# Lecture notes: a helical minibinder against an SRPBCC domain

Target, SRPBCC domain-containing protein from Pinibacter: METELSIERSLSLPATKDNVWQALTDPDFTRQYMFNCDVITDWQEGSMVLWVGRYAGYEAFQKGLVMKCVPCKELKYSFFDPYYECEDELRNYVHVSYKLEEEDHSTKLVTTIDNFGANYNRYSQVKHSWDEEVLPGLESLFK
Binder, starting minibinder: QPLPFSRNMREFVKDIIRALIKYAKNEKDSDDGDDDDFDFKEIVEELEEIFERYLNSDDDDENFSYLISDVIDVLEEFKELKYKRKQ

Modelled complex:
Amino acid sequence: METELSIERSLSLPATKDNVWQALTDPDFTRQYMFNCDVITDWQEGSMVLWVGRYAGYEAFQKGLVMKCVPCKELKYSFFDPYYECEDELRNYVHVSYKLEEEDHSTKLVTTIDNFGANYNRYSQVKHSWDEEVLPGLESLFK
Amino acid sequence: QPLPFSRNMREFVKDIIRALIKYAKNEKDSDDGDDDDFDFKEIVEELEEIFERYLNSDDDDENFSYLISDVIDVLEEFKELKYKRKQ
């Protein structure tokens, strides 16, 4: 059994690449589908990306690094949630990727989350949150 | 389920708070030409005061919980102010 875990989903959004990009990078939009968390960053490669908010009575503080930022084409960052991991080490960061492709009157958004290693529990939790909350919320912004 | 914050967890969150203050200062500087709203200065001052108060107190779970709650409350206030500006 291969131990490399990943989540890949594809959405077709009835919006321009610019509008989709705004939804991925602007805290006014991220709080609507990312568990009420503002994204706080300058989106420069190598900079910290912070996620801060309050969701369901819990304070959320997560961080990562911007790994790739090509406006309206590709966004990649690392992500660490300290509530489930005690050690702030690179092996405990997952990688979140977005790729945007222009379609007729829509944008194809391919999302990938990987670098779980053999941590099936983290993979299962992230998969559930992504499928049940994040992606449906993101779609709802454009419908 | 997590117990109250471990020492490594506390340091992780403190690093985030320092970065928030840094980004809030950069946001204020970028908006120097926006004269209708100087709340960025107050938000930076509140975050710095909250963080300094915590650093001058015992580093325990109760005081850390106050730090977290106070920081989030200030950010919620900041979010409301940004929302009103865009309306």

The site lies on one face of the target. Its strands offer greasy side chains (I40, L50, V52, F61, F80) interspersed with charged ones (D38, R54, E59, K63). Helix residues P27, R31, P82 and Y83 and loop residues T41, D42, C86, E87 and D88 complete it. The binder is a small helical protein, and its starting version cannot be placed on the target with confidence. Every structure and every outcome below is computed by a prediction model; no assay has measured any of them.

Each mutant is compared with the parent sequence, meaning the best design so far. A mutant that is predicted to bind better becomes the new parent.

1. Mutant 1 carries the substitution Y23N, in helix 1 of the binder. Predicted binding is weaker, so the parent sequence stays. Neither version is placed reliably, so there are no contacts to compare. Chemically, the change swaps a large aromatic ring for a small polar amide, which may cost the binder greasy surface.

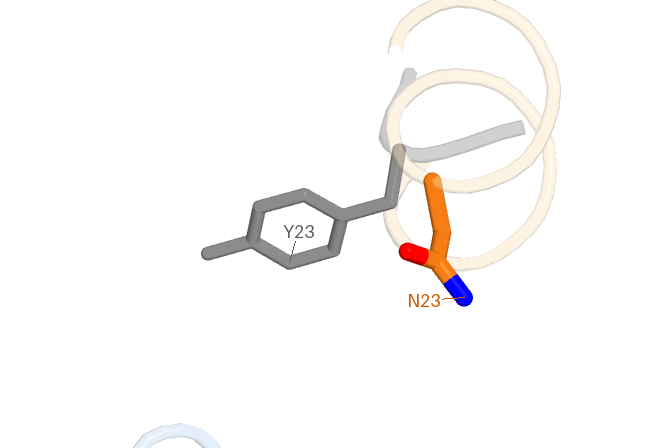
Close-up of Y23N, old side chain gray and new one orange, with the old binder laid onto the new pose; no target residue (blue) is close enough to be drawn. Throughout, dashed lines are the polar contacts of just the one model drawn; the text goes by what most predictions agree on, which may be fewer bonds.

2. Mutant 2 carries V71A, in the binder's helix 3. The modelled interaction is essentially unchanged, and the parent sequence is kept. The parent gives no reliable position for V71, and A71 makes no lasting contact with the target. Trimming this side chain therefore seems to matter little.

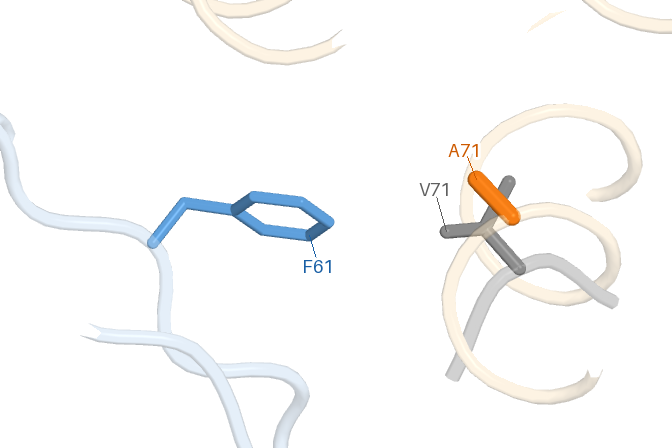
Close-up of V71A, with target residue F61.

3. Mutant 3 carries D15G, in helix 1. The substitution is computed to be unfavorable and is not carried forward. With no trustworthy pose before or after, the contacts cannot say why. One plausible factor is that glycine removes a negative charge and also loosens a helix.

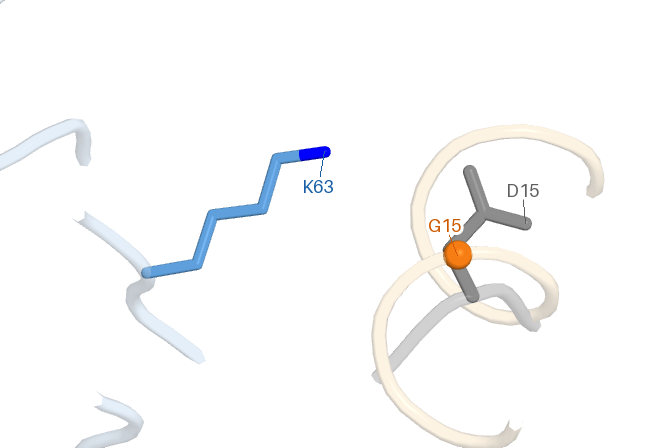
Close-up of D15G, with target residue K63.

4. Mutant 4 carries S69A, in helix 3. Predicted binding stays about level, and the parent sequence remains. S69 has no dependable position in the parent, while A69 only grazes the target's R54 and E59. A methyl group has little to offer two charged residues, which may be why nothing is gained.

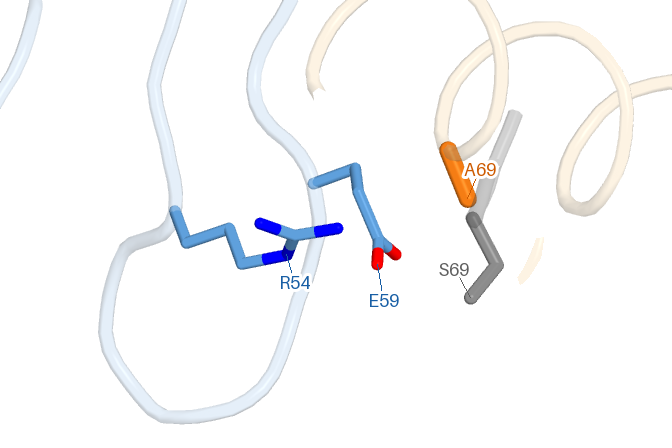
Close-up of S69A, with target residues R54 and E59.

5. Mutant 5 carries F12V, in helix 1. The modelled interface improves greatly, and this mutant becomes the parent sequence. F12 had no reliable placement, but V12 now sits against the target's F61, K63, F80 and P82. A likely reading is that a compact greasy side chain suits this patch better than a bulky ring.

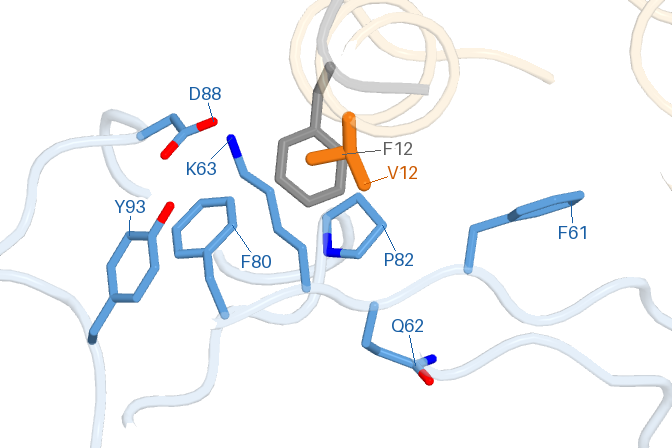
Close-up of F12V, with target residues including F61, K63, F80 and P82.

6. Mutant 6 carries L20M, in helix 1. Predicted binding is weaker, and the parent sequence holds. L20 nestles against the target's I40 and L50, whereas M20 has only a marginal touch on I40. Nearby, V12 loses F80, A19 loses M48 and Y23 loses L50, while S69 gains a hydrogen bond to R54. Methionine's longer, more flexible chain probably fills this spot less well.

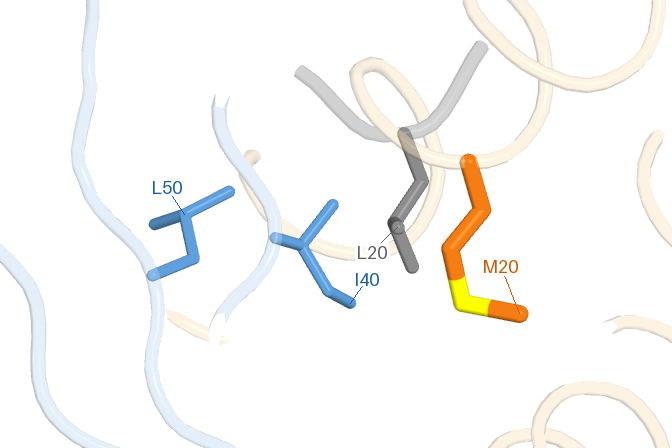
Close-up of L20M, with target residues I40 and L50.

7. Mutant 7 carries Y83K, near the end of helix 3. The modelled interaction neither strengthens nor weakens noticeably, so the parent sequence stays. Y83 rests on the target's P27. K83 gives that up and sits near R31, a positive charge facing another. Meanwhile the binder's K86 forms a salt bridge with D26, which may offset the loss.

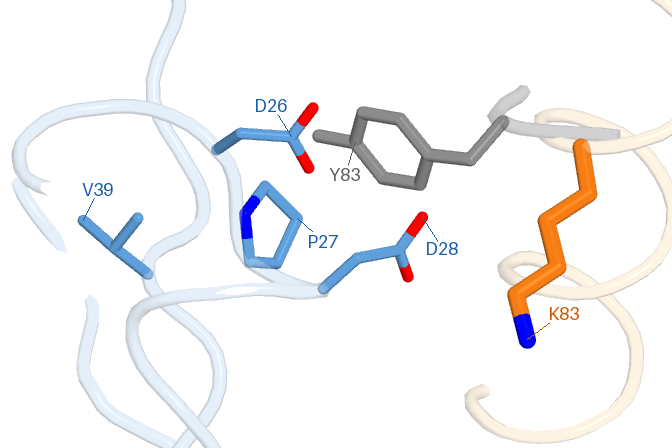
Close-up of Y83K, with target residues D26, P27, D28 and V39.

8. Mutant 8 carries Y23I, in helix 1. Predicted binding is about the same, and the parent sequence is retained. Y23 packs against the target's I40, T41, D42 and L50, and its side chain hydrogen-bonds to the backbone of M48. I23 keeps only I40 and T41. Since so little changes in the prediction, greasy character at this position may count for more than the hydrogen bond.

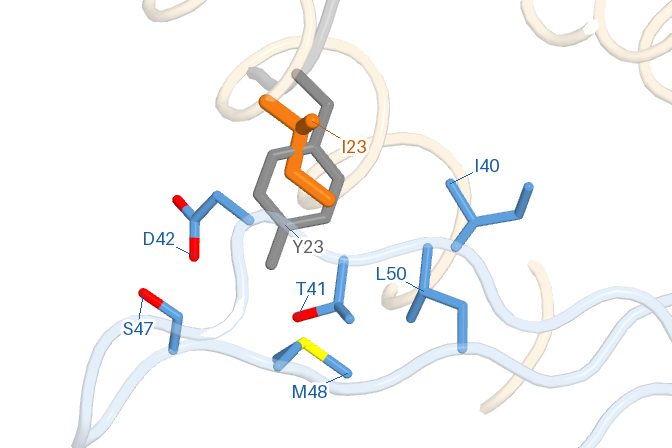
Close-up of Y23I, with target residues including I40, T41, D42, M48 and L50.

9. Mutant 9 carries K22L, in helix 1. It is computed to be unfavorable, and the parent sequence is unchanged. Neither K22 nor L22 holds a lasting contact with the target. The one recorded difference is that the neighboring Y23 no longer packs on L50. That is thin evidence, and the contacts do not really explain the result.

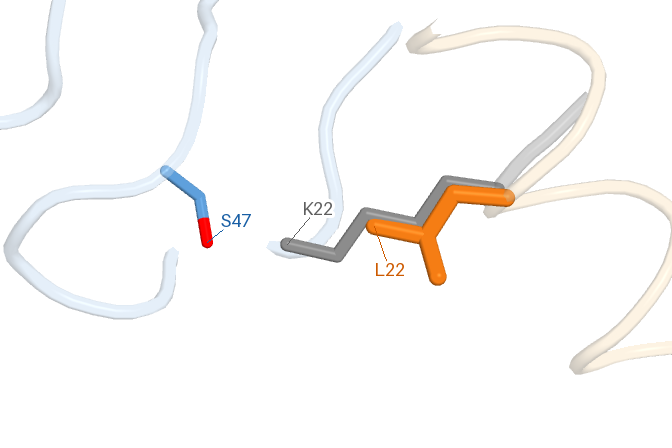
Close-up of K22L, with target residue S47.

10. Mutant 10 combines V12L and D15H in helix 1 with K79Y in helix 3. The modelled interface deteriorates severely, and the parent sequence stays. In the parent, V12 packs on F61, K63, F80 and P82; D15 pairs with K63, though it also lies near the like-charged D88; and K79 pairs with D38 despite the proximity of R31. The mutant has no reliable pose, so all of this is lost from view. Losing two charged partners may contribute, but with three substitutions made together, none can be singled out.

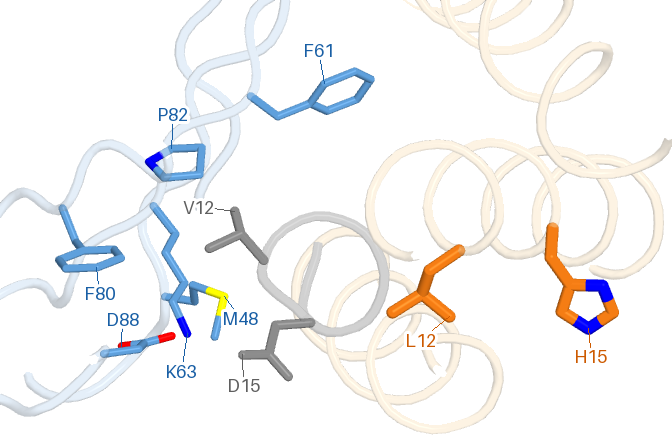
Close-up of V12L and D15H, laid onto the earlier design's pose, with target residues including F61, K63, F80 and P82.

11. Mutant 11 carries V12A, in helix 1. Predicted binding is weaker, and the parent sequence is kept. V12 covers F61, K63, F80 and P82, while A12 reaches only P82. A19 also loses M48, and Y23 loses L50. Alanine is probably too small to fill the space that valine occupies.

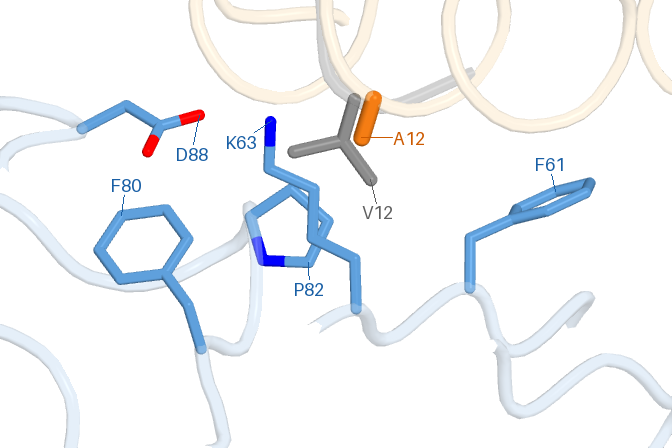
Close-up of V12A, with target residues F61, K63, F80, P82 and D88.

12. Mutant 12 carries M9N, in helix 1. The modelled interaction holds steady, and the parent sequence remains. M9 packs on F61 and P82. N9 stays against P82 and adds a side-chain hydrogen bond to its backbone, but gives up F61. Elsewhere, F5 gains P82 and Y83 and S69 gains a hydrogen bond to R54, while N8 loses its hydrogen bond to the backbone of C86 and Y23 loses D42. These gains and losses plausibly cancel.

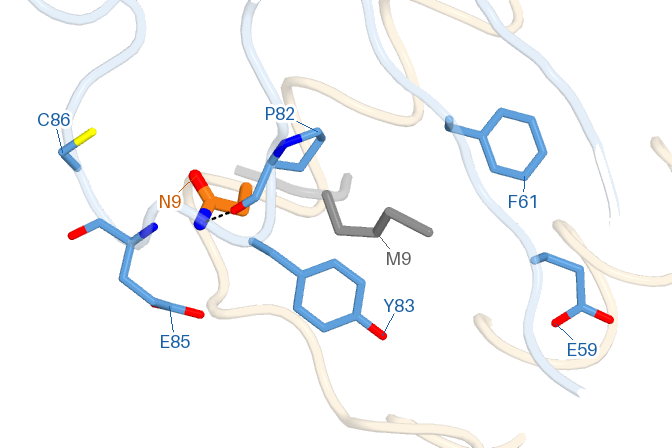
Close-up of M9N, with target residues including E59, F61, P82, Y83 and C86.

13. Mutant 13 combines P4K, in the loop before helix 1, with S69Q and I72Y in helix 3. Predicted binding is stronger, and this mutant becomes the parent sequence. K4, like P4, has no lasting contact, and Q69 merely brushes R54. The larger change is at position 72: I72 packs on E59 and F61, while Y72 also covers V52, G53 and R54 and hydrogen-bonds through its side chain to the backbone of G53. The broad, partly polar tyrosine may well be the main contributor, but no mutant tests it alone.

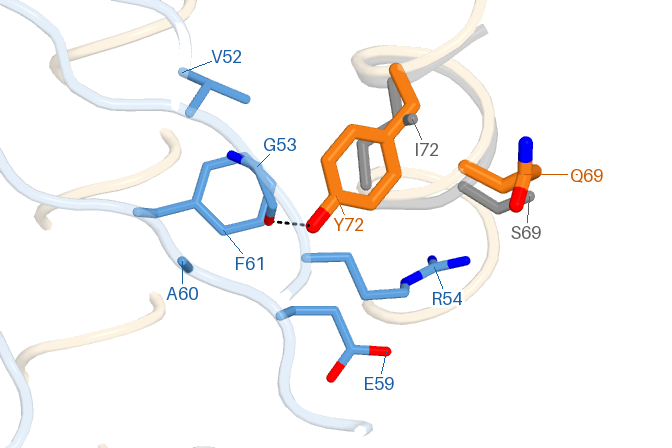
Close-up of I72Y and S69Q, with target residues V52, G53, R54, E59, A60 and F61.

14. Mutant 14 combines N26S, E27F and S30K, all toward the end of helix 1. The modelled interaction is effectively unchanged, so the parent sequence stays. N26 has only a slight touch on D42, which S26 lacks; positions 27 and 30 have no lasting contact in either version. Farther away, L20 gains I40 and K86 gains a salt bridge with D28, while N8 loses F80, I16 loses V52 and Y23 loses its hydrogen bond to the backbone of M48. The altered positions apparently sit at the margin of the interface.

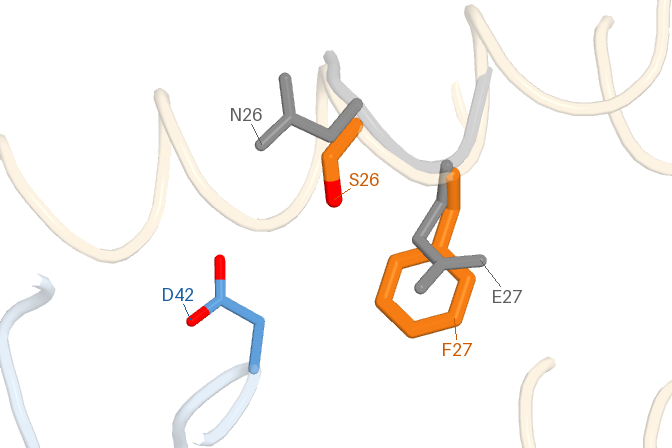
Close-up of N26S and E27F, with target residue D42.

15. Mutant 15 carries L20M, now tested in the newer parent sequence. It is again computed to be unfavorable, and the parent stays. L20 packs on L50; M20 has no lasting contact with the target. The earlier inference still fits: leucine's compact, branched shape seems better suited here than methionine's flexible chain.

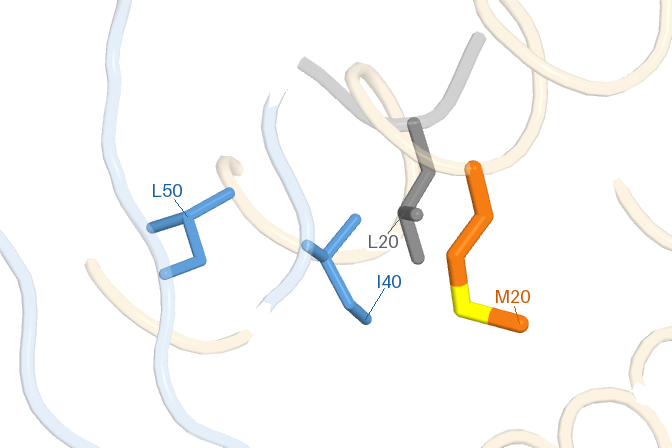
Close-up of L20M, with target residues I40 and L50.

16. Mutant 16 carries Y23F, in helix 1. The modelled interface improves, and this mutant becomes the parent sequence. F23 keeps the packing on I40, T41, D42 and L50 and adds M48, while the side-chain hydrogen bond to the M48 backbone disappears. Only a hydroxyl group separates the two residues, so a purely greasy ring probably suits these surroundings better.

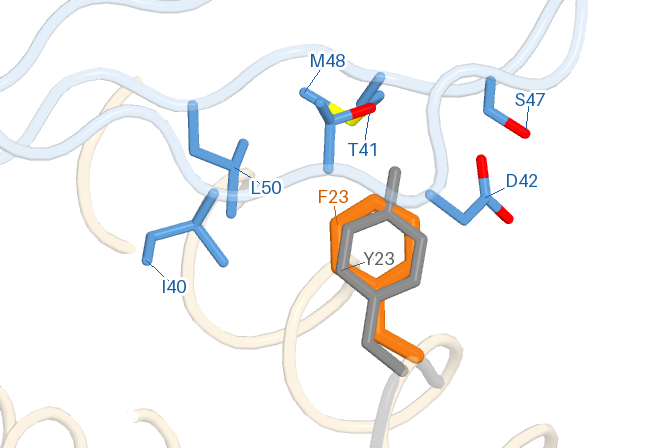
Close-up of Y23F, with target residues including I40, T41, D42, M48 and L50.

17. Mutant 17 carries K79R, in helix 3. Predicted binding is weaker, and the parent sequence holds. K79 pairs with D38 and packs on D38 and I40, with R31 uncomfortably near. R79 pairs with both D28 and D38 but loses the packing, and R31 is still close. The extra salt bridge evidently does not compensate in the prediction; the lost packing may be the reason.

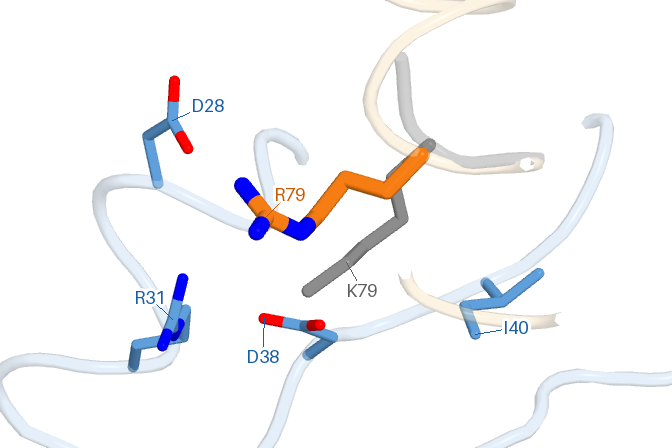
Close-up of K79R, with target residues D28, R31, D38 and I40.

18. Mutant 18 carries S30K, in helix 1. The modelled interaction is about as strong as before, and the parent sequence is retained. Neither S30 nor K30 has a lasting contact with the target. An added positive charge that meets no partner would be expected to change little.

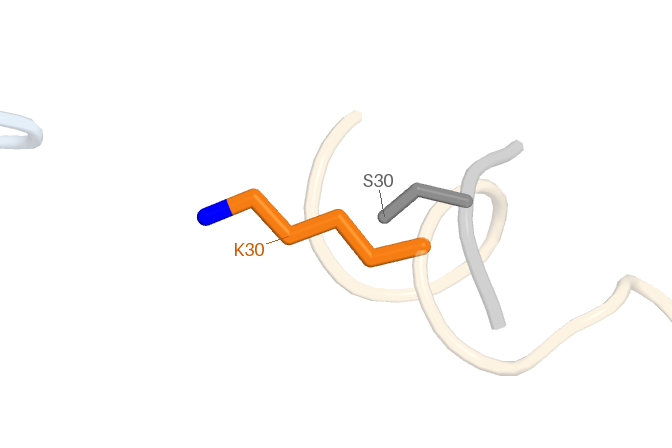
Close-up of S30K; no target residue is close enough to be drawn.

The best design overall is therefore mutant 16, which carries F12V, P4K, S69Q, I72Y and Y23F relative to the start. Its predicted binding is far stronger than the starting design's, and its modelled pose is confident.

Final binder: QPLKFSRNMREVVKDIIRALIKFAKNEKDSDDGDDDDFDFKEIVEELEEIFERYLNSDDDDENFSYLIQDVYDVLEEFKELKYKRKQ

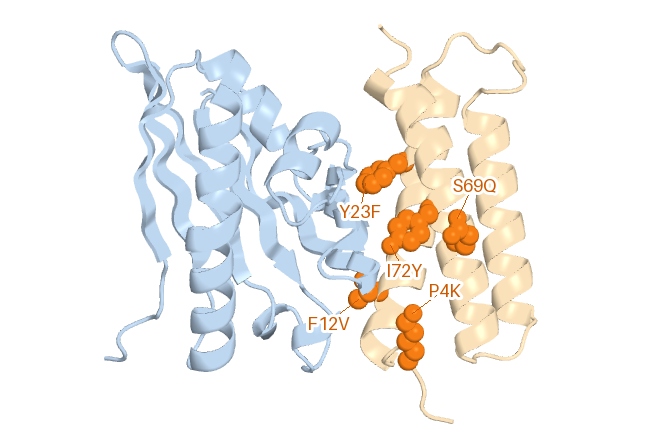
The whole final complex, target pale blue and binder pale orange, with the side chains that differ from the start as orange spheres.

What does this target want from a binder? The predictions favor a greasy ridge along helix 1, supported by helix 3. At position 12, facing F61, F80 and P82, they favor valine: phenylalanine and alanine both do worse, and leucine appears only in a failed combination. At position 20, against L50, leucine is preferred to methionine in two different parents. At position 23, among I40, M48 and L50, phenylalanine leads, tyrosine and isoleucine are roughly level, and polar asparagine is unfavorable in the starting design.

On helix 3, a large aromatic that can also hydrogen-bond looks promising at position 72, beside F61 and G53, though its benefit is not separated from its companions'. Position 79 favors lysine, which pairs with D38 while packing on I40; arginine does worse. Aspartate at position 15 can pair with K63, and replacing it with glycine is unfavorable, although that test lacks a reliable pose.

The predictions advise against shrinking position 12 to alanine, putting a polar amide at 23, or trading packing for an extra salt bridge at 79. Leucine at position 22 is also best avoided, for reasons the contacts leave open. Positions 9, 30 and 83 tolerate the changes tried, so they offer room to adjust other properties.